# Redesigning a minibinder for a Rhizobiaceae DNA breaking-rejoining protein

The target is a DNA breaking-rejoining protein from Rhizobiaceae, possibly just one domain of it: MVLVGQQATAADKTVVVKFKPGARSTTVKGSLRGYDGVTYVIGANAGQAMSILFSPKNSSCYFNVTAPGAEEALFNGSTTGNEFSANLDASGNYEAQVYLMRNAARRNETCQYSMTVEIGG

The starting design is a 94-residue minibinder: QSYYNPLRKMPPEELLHYLQNDLREEEAELARLQASRSRSRKRARKIRKTEQEVAVLQQLIASFQQGLAGASPAEQREIRKFMVRLFQREFPDE

The predicted pose of the binder on its target:
Amino acid sequence: MVLVGQQATAADKTVVVKFKPGARSTTVKGSLRGYDGVTYVIGANAGQAMSILFSPKNSSCYFNVTAPGAEEALFNGSTTGNEFSANLDASGNYEAQVYLMRNAARRNETCQYSMTVEIGG
Amino acid sequence: QSYYNPLRKMPPEELLHYLQNDLREEEAELARLQASRSRSRKRARKIRKTEQEVAVLQQLIASFQQGLAGASPAEQREIRKFMVRLFQREFPDE
């Protein structure tokens, strides 16, 4: 029963997003369950454009984006949807946090998803 | 640490929208349970629990809307912090 221990612990799984040399986009796949979260760290520079296409198999699964050092998210997927696009004003580590809406989390639902990150400029 | 971190970072109006969505989901679940022809004790308990959660969410949303009305951006952020603590108290993650 390995899953029991994992669900009790891991709200803060962190994944560093890496691009192949010369690539401007990459696709990561993941899953989470219940109240768990996954944070994707994406390095980027001011003046670049970033886009994220989120493709969850659970319609109650969302992602938010927070700029380096910011206290408030610059994108809230629970109100805006599954596509983020912005010209970046700051350099550093952007964070994309994936989570389930509370109703789905308390039902211990699973979110399987893919996330395509593109950085241009 | 936990599930509530994304909510703590939501701008106040976006947290209000999140709570309104949470309420809509609970109302949809209540409607599905009420439409079932089953009469089990498990169903009855789930209906009562869902009704209670709907009522709590309605109160939280009404209080939040009243608090945000006419508040400055700084006041709205303080109200948001209070609302997340109250929401977490009423709906603890397990």
């Amino acid at each position: 029963m390995v899953l029991v221990g994992q669900q009790a612990t891991a709200a803060d799984k962190t994944v560093v997003v890496k691009f192949k040399p010369g690539a401007r986009s990459t696709t990561v796949k993941g899953s989470l369950r219940g109240y768990d979260g996954v944070t994707y760290v994406i390095g980027a520079n001011a003046g670049q454009a970033m886009s994220i296409l989120f493709s969850p198999k659970n319609s109650s699964c969302y992602f938010n984006v927070t700029a380096p050092g910011a206290e408030e998210a610059l994108f809230n997927g629970s109100t805006t949807g599954n596509e983020f696009s912005a010209n970046l004003d700051a350099s550093g580590n952007y964070e994309a946090q994936v989570y389930l809406m509370r109703n789905a989390a308390r039902r211990n639902e699973t979110c399987q998803y893919s996330m395509t990150v593109e950085i241009g400029g | 640490q936990s599930y509530y971190n994304p909510l703590r970072k939501m701008p106040p109006e976006e947290l209000l929208h999140y709570l309104q969505n949470d309420l809509r989901e609970e109302e949809a679940e209540l409607a599905r349970l009420q439409a079932s022809r089953s009469r089990s004790r498990k169903r009855a308990r789930k209906i009562r629990k869902t009704e209670q959660e709907v009522a709590v969410l309605q109160q939280l949303i009404a209080s939040f809307q009243q608090g945000l009305a006419g508040a400055s951006p700084a006041e709205q952020r303080e109200i948001r912090k209070f609302m997340v603590r109250l929401f977490q108290r009423e709906f603890p993650d397990e």

Every structure and outcome here is a prediction, and none rests on a binding measurement.

## 1. What does Q1N do at the start of the chain?

The binder's first residue, Q1, only grazes target D12. Shortening it to asparagine is predicted to be harmless. N1 brushes target A10 instead, trading one marginal contact for another, and the starting sequence remains the working design.

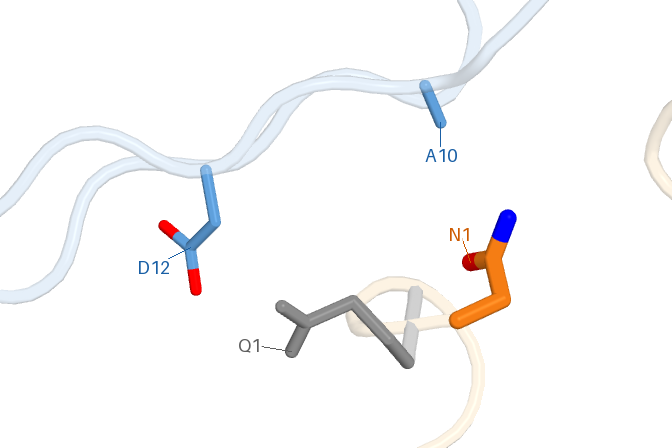
Q1N near target A10 and D12, with the old side chain in gray, the new one in orange and target residues in blue. The close-ups each come from a single predicted structure, whose polar contacts are dashed; a bond that most other predictions lack is treated as absent in the text.

## 2. How does D22N fare in helix 2?

Binder D22 lies against target R102, forms a salt bridge with it and hydrogen-bonds to N103. With D22N, computed binding goes down, so aspartate stays.

N22 rests on target M101 and makes a backbone hydrogen bond with N103, but the salt bridge is gone, as is the one from binder E26 to R102. Since the two side chains are similar in size, the missing negative charge is the likely cause.

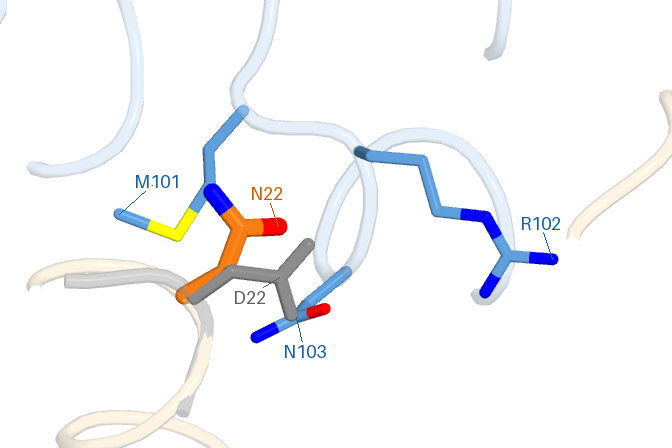
D22N with target M101, R102 and N103.

## 3. What happens with E25A?

One turn along the helix, binder E25 sits against target M101 and N103. Trimming it to alanine is predicted to be helpful, and E25A enters the working design.

A25 still touches N103. Binder D22 gains a hydrogen bond to that residue's backbone, and binder E53 gains a salt bridge with target R102. The glutamate had no charged partner, so removing it may let the helix settle more comfortably.

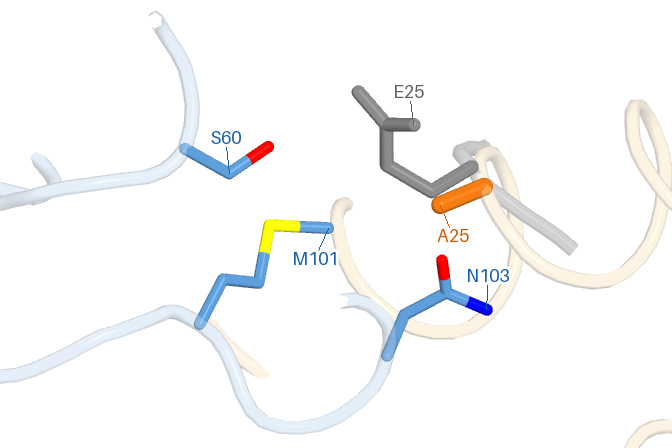
E25A with target S60, M101 and N103.

## 4. What does Q1N do alongside A25?

Binder Q1 still barely reaches target D12. On this background, Q1N leaves computed binding about level. N1 finds no lasting partner, suggesting that this change does little alone, and it is set aside.

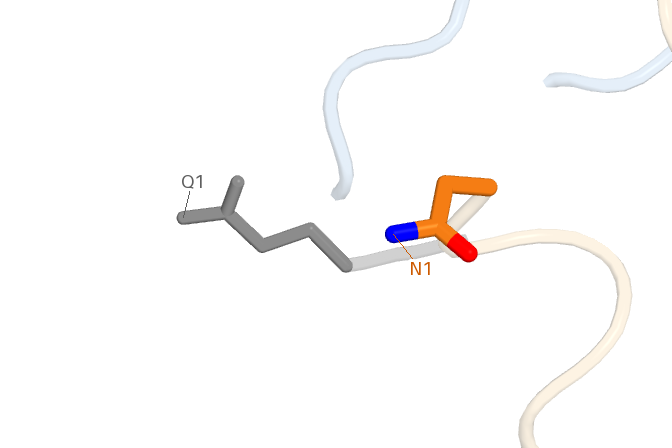
Q1N, with the old binder laid onto the new pose and no target residue close enough to draw.

## 5. Does F64Y matter in helix 3?

Binder F64 has no consistent contact with the target. Adding a hydroxyl through F64Y is predicted to be harmless. Y64 is also off the interface, which probably explains the indifference. The working design keeps phenylalanine.

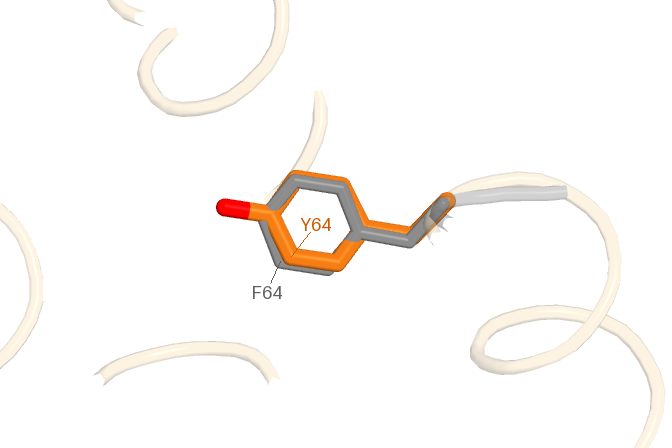
F64Y, with no target residue close enough to draw.

## 6. What comes of Y3T, E26Q, R80F and E94R?

Binder Y3 nestles among target Y35, Y99, L100, R102 and A105, hydrogen-bonding to the backbone of L100 and R102. The binder's E26 forms salt bridges with target R102 and R106, its R80 pairs with E72, and its E94 skims A8 and Y35. Computed binding goes down sharply, and the set is discarded.

T3 touches only Y35, Q26 has just a hydrogen bond to R106, and F80 loses contact. R94 brings positive charge close to R102 and R106. Lost packing, lost salt bridges and repulsion could all contribute.

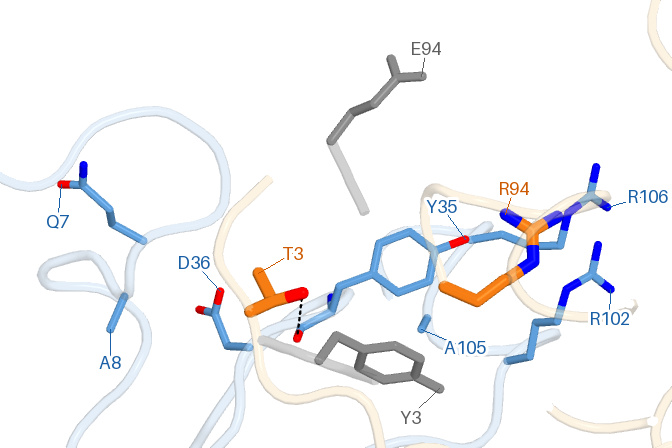
Y3T and E94R with target residues including Y35, R102, A105 and R106.

## 7. What is the effect of Y3F?

This change removes only the hydroxyl from binder Y3, whose contacts include hydrogen bonds to the backbone of target L100 and R102. It is predicted to be harmless, though Y3 stays in the working design.

F3 lacks those bonds but still lies against target Y35, R102 and A105. The ring therefore seems to matter more than its hydroxyl.

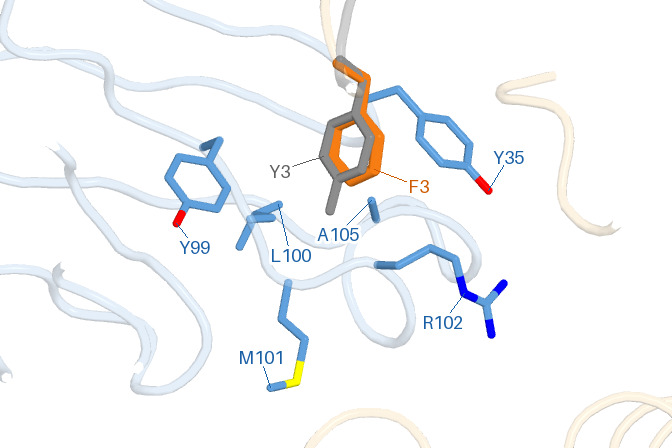
Y3F with target Y35, Y99, L100, M101, R102 and A105.

## 8. Where do H17R, A25E, R80K and E94Q lead?

Binder H17 grazes target T79, and binder A25 touches N103. The binder's R80 pairs with target E72, while its E94 lies loosely by A8 and Y35. The combination is predicted to be very harmful and is not kept.

R17 leans on T79 and Q94 barely meets Y35. K80 is still positive but no longer holds E72. E25 rests on target M101, and binder D22 loses its packing on R102 and its bond to the N103 backbone. Undoing round 3 plausibly explains part of the drop.

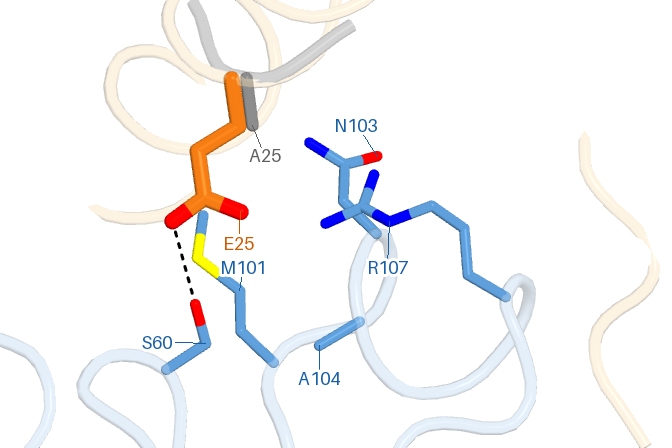
A25E with target S60, M101, N103, A104 and R107.

## 9. How do Q1F, P11I, L57S and F91L play out?

Binder Q1 and L57 are only just in reach of target D12 and R102, respectively. Binder P11 sits on target E72, and binder F91 on R102. Computed binding goes down, leaving the working design as it was.

F1 finds no stable partner, I11 hardly touches E72, and S57 remains marginal. L91 moves to target Y35, while binder Y3 and E53 also lose contacts with R102. Thinner cover around that arginine may be responsible, though no single change can be blamed.

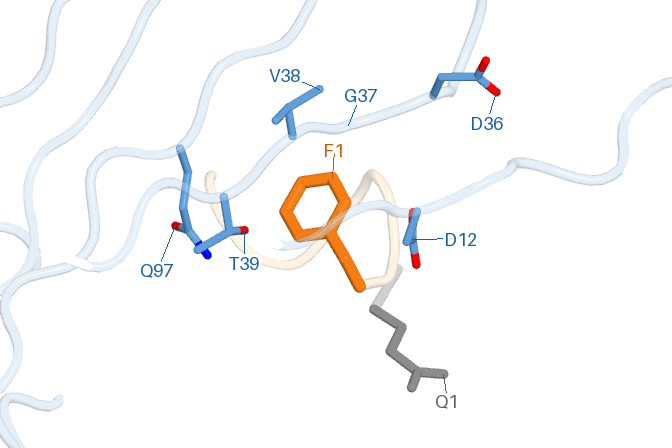
Q1F with target D12, D36, G37, V38, T39 and Q97.

## 10. What follows from N21W, E29D, F87D and P92S?

Binder F87, in helix 4, rests against target R102. The others make only glancing contacts: binder N21 with target S78 and M101, binder E29 with R107, and binder P92 with Y35. Computed binding goes down a long way, and all four are dropped.

The new contacts look attractive. W21 meets target M101, S92 meets V4, and D29 and D87 form salt bridges with R107 and R102. But the pose shifts, pulling binder Y3 off target Y99 and L100. The added salt bridges apparently cannot make up for the rearrangement.

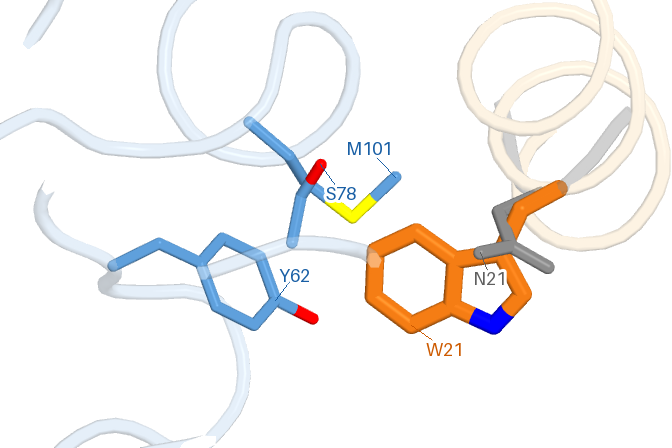
N21W with target Y62, S78 and M101.

## 11. What does E26Y do in the middle of helix 2?

Binder E26 pairs with target R102 and R106 and also contacts N103. Tyrosine here is predicted to be harmful, so glutamate remains.

Y26 hydrogen-bonds to both arginines and lies against N103 and R106. Binder E29 picks up salt bridges with R106 and R107, but binder D22 loses its packing on R102. The bulky ring may disturb its neighbors, in addition to giving up the charge.

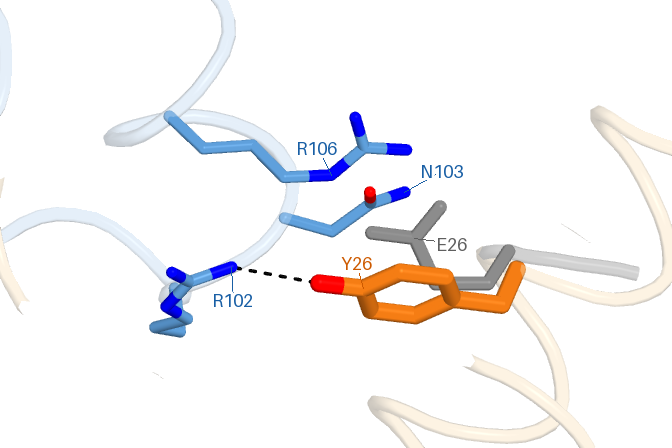
E26Y with target R102, N103 and R106.

## 12. How does the binder respond to P6Y, E14G, H17Y and E26V?

Binder P6, in helix 1, sits on target Y99. In helix 2, E14 hydrogen-bonds to target N76, H17 skims T79, and E26 pairs with R102 and R106. Computed binding goes down, and the set is left behind.

Y6 spans target Q97 and Y99, and Y17 covers S78, T79 and M101, while G14 and V26 barely reach the target. The pose moves and binder Y3 leaves Y99 and L100. The new rings may push the binder out of position, and glycine may weaken the helix.

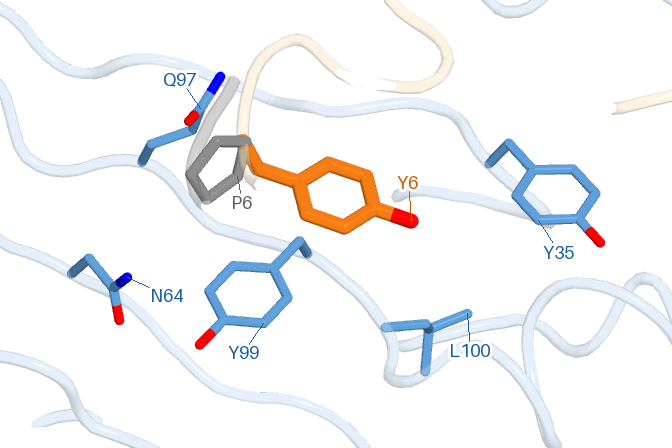
P6Y with target Y35, N64, Q97, Y99 and L100.

## 13. What about P6M, A25V, E26L and E94P?

Binder P6 and A25 touch target Y99 and N103, respectively. Binder E26 has its salt bridges with R102 and R106, and binder E94 grazes A8 and Y35. Together the changes are predicted to be harmless, and the working design stands.

M6 reaches target Q97 as well as Y99, V25 stays on N103, and P94 settles on Y35. L26 makes only faint contacts, so the charge at this position is not indispensable. The new packing, and a salt bridge from binder K9 to target E95, may compensate.

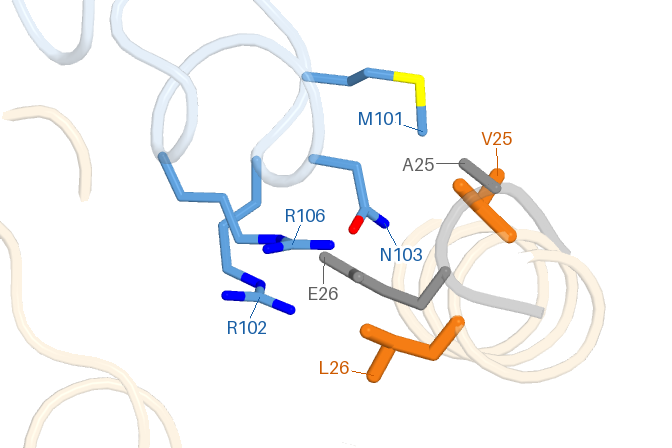
E26L and A25V with target M101, R102, N103 and R106.

## 14. What difference does F87N make?

The ring of binder F87 lies against target R102. With asparagine in its place, computed binding goes down, and F87 is retained.

N87 hydrogen-bonds to R102, but the binder shifts and its Y3 loses contact with target Y35 and Y99. Aspartate at position 87 also came with a shift in round 10. A broad ring probably supports the arginine, or the binder's own fold, better than a small polar group does.

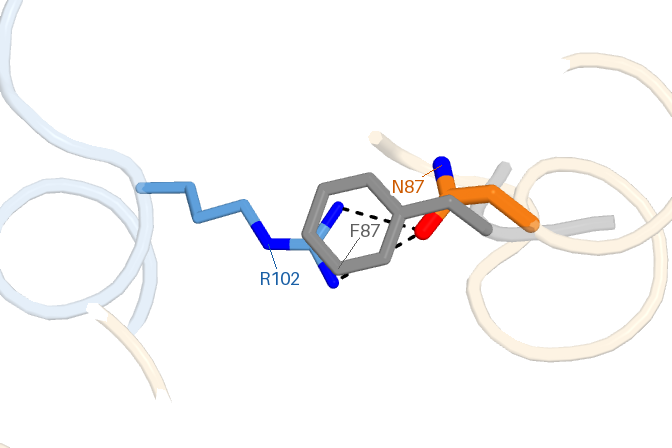
F87N with target R102.

## 15. How does D93Q affect the tail?

Binder D93 rests on target Y35. D93Q is predicted to be harmless and is not carried forward. Q93 touches the same tyrosine, which suggests that this contact needs no negative charge.

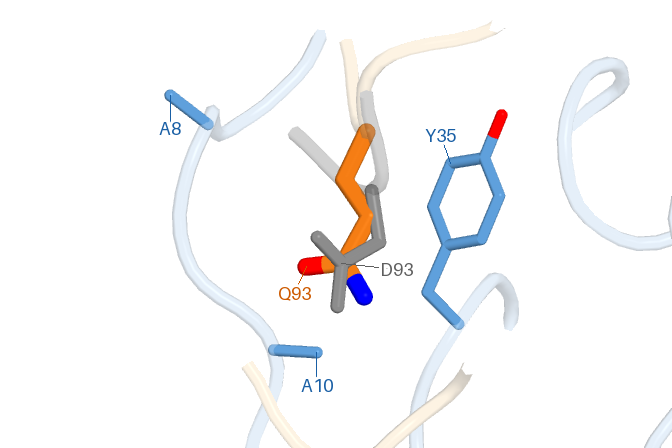
D93Q with target A8, A10 and Y35.

## 16. What results from Q1N, S2D, E14V and H17T?

Binder Q1 brushes target D12, and binder S2 has no regular partner. Binder E14 hydrogen-bonds to target N76, and binder H17 grazes T79. Computed binding goes up, and all four changes join the working design.

N1 now lies on target A10 and A11, D2 makes a backbone hydrogen bond with D12, and binder N5 gains a hydrogen bond to Q97. V14 and T17 fit against target N76 and T79, where compact side chains may suit the surface. Q1N alone made no difference, and the other three are not tested singly, so the credit is shared.

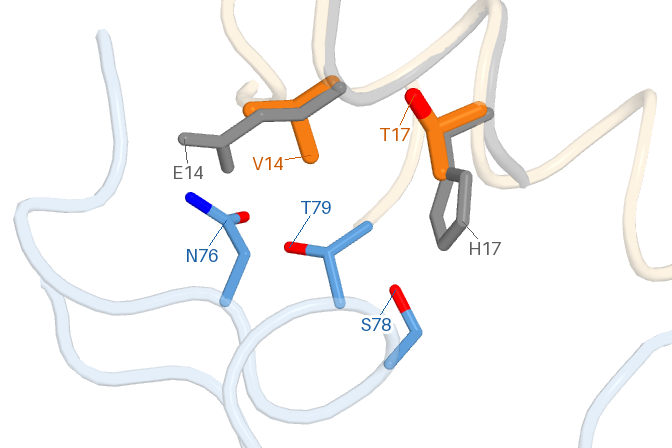
E14V and H17T with target N76, S78 and T79.

## 17. What does M10Y do between helices 1 and 2?

Binder M10 lightly touches target N64, E72, N76, S78 and Y99. Replacing it with tyrosine is predicted to be strongly harmful, so methionine stays.

Y10 hydrogen-bonds to S78 and Y99, but the pose shifts and binder Y3 loses its hold on target R102 and its bond to L100. Flexible methionine probably fits a space where a rigid ring acts as a wedge.

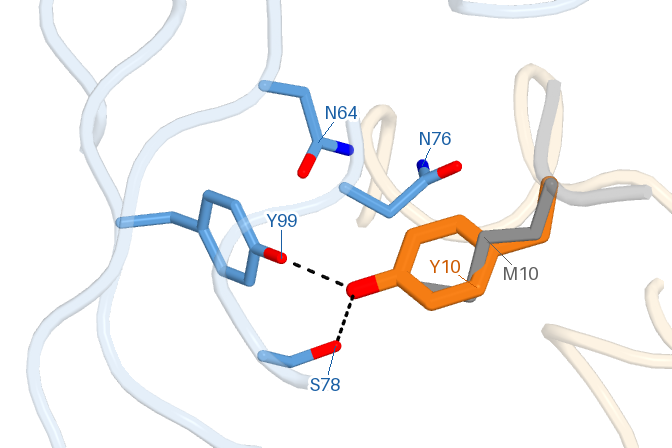
M10Y with target N64, N76, S78 and Y99.

## 18. How do E53H, F91L, D93E and E94Q turn out?

Binder E53, in helix 3, forms salt bridges with target R102 and R106. In the binder's tail, F91 lies on target R102, D93 rests on Y35, and E94 skims A8, T9 and Y35. Computed binding goes down, and none of the changes is adopted.

H53 offers a hydrogen bond to R102 and packing on R106 in place of the salt bridges. L91 and E93 keep their partners and Q94 meets R106, but binder Y3 comes away from R102. Less negative charge and a missing ring near the arginines are both plausible causes.

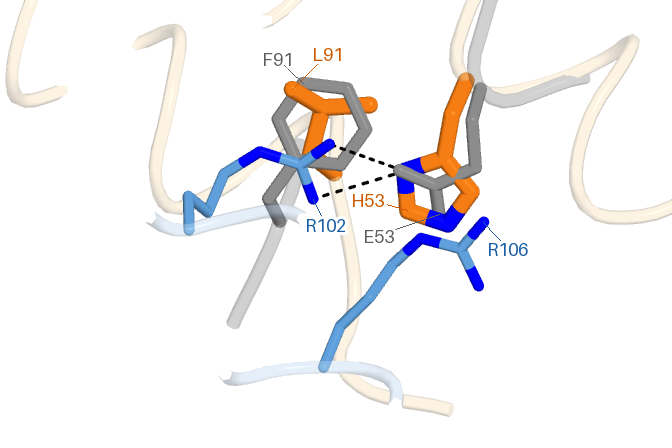
E53H and F91L with target R102 and R106.

## What does this target want from a binder?

The best design comes from round 16 and carries Q1N, S2D, E14V, H17T and E25A. Its interface is confidently modelled, and its predicted binding is far better than that of the start.

Its sequence is: NDYYNPLRKMPPEVLLTYLQNDLRAEEAELARLQASRSRSRKRARKIRKTEQEVAVLQQLIASFQQGLAGASPAEQREIRKFMVRLFQREFPDE

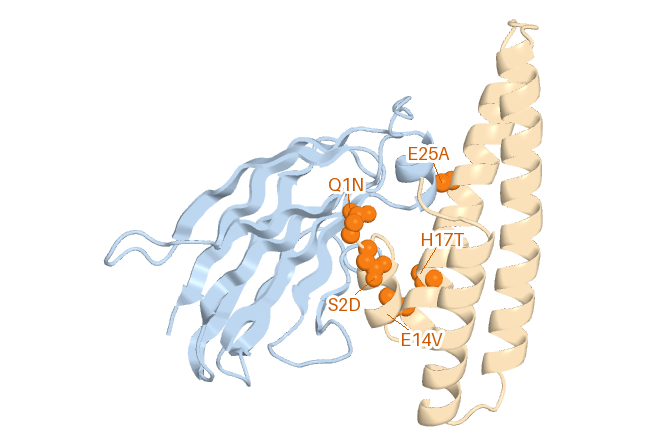
The final complex, with the target in pale blue, the binder in pale orange and side chains that differ from the start as orange spheres.

The predictions favor surrounding target R102 and nearby R106 with acids and aromatic rings. Binder D22, E26 and E53 supply the charge, while Y3, F87 and F91 supply the rings and Y18 hydrogen-bonds to the R102 backbone. Single changes support keeping D22 and F87. Position 3 accepts phenylalanine, and position 26 tolerates leucine in one combination. The case for E53, F91 and the salt bridge from binder R80 to target E72 rests on grouped changes.

Elsewhere, the models prefer modest side chains: alanine at binder position 25 against target N103, flexible methionine at 10, and valine at 14 with threonine at 17, those last two as part of a set with N1 and D2. Positions 1, 64 and 93 tolerate the conservative single changes tried.

The predictions argue against tyrosine at binder positions 10 and 26, small polar residues at 87 and, less certainly, positive charge near the target's arginines. Above all, they favor preserving the overall fit, since new hydrogen bonds and salt bridges do not pay off in any round where the pose shifts.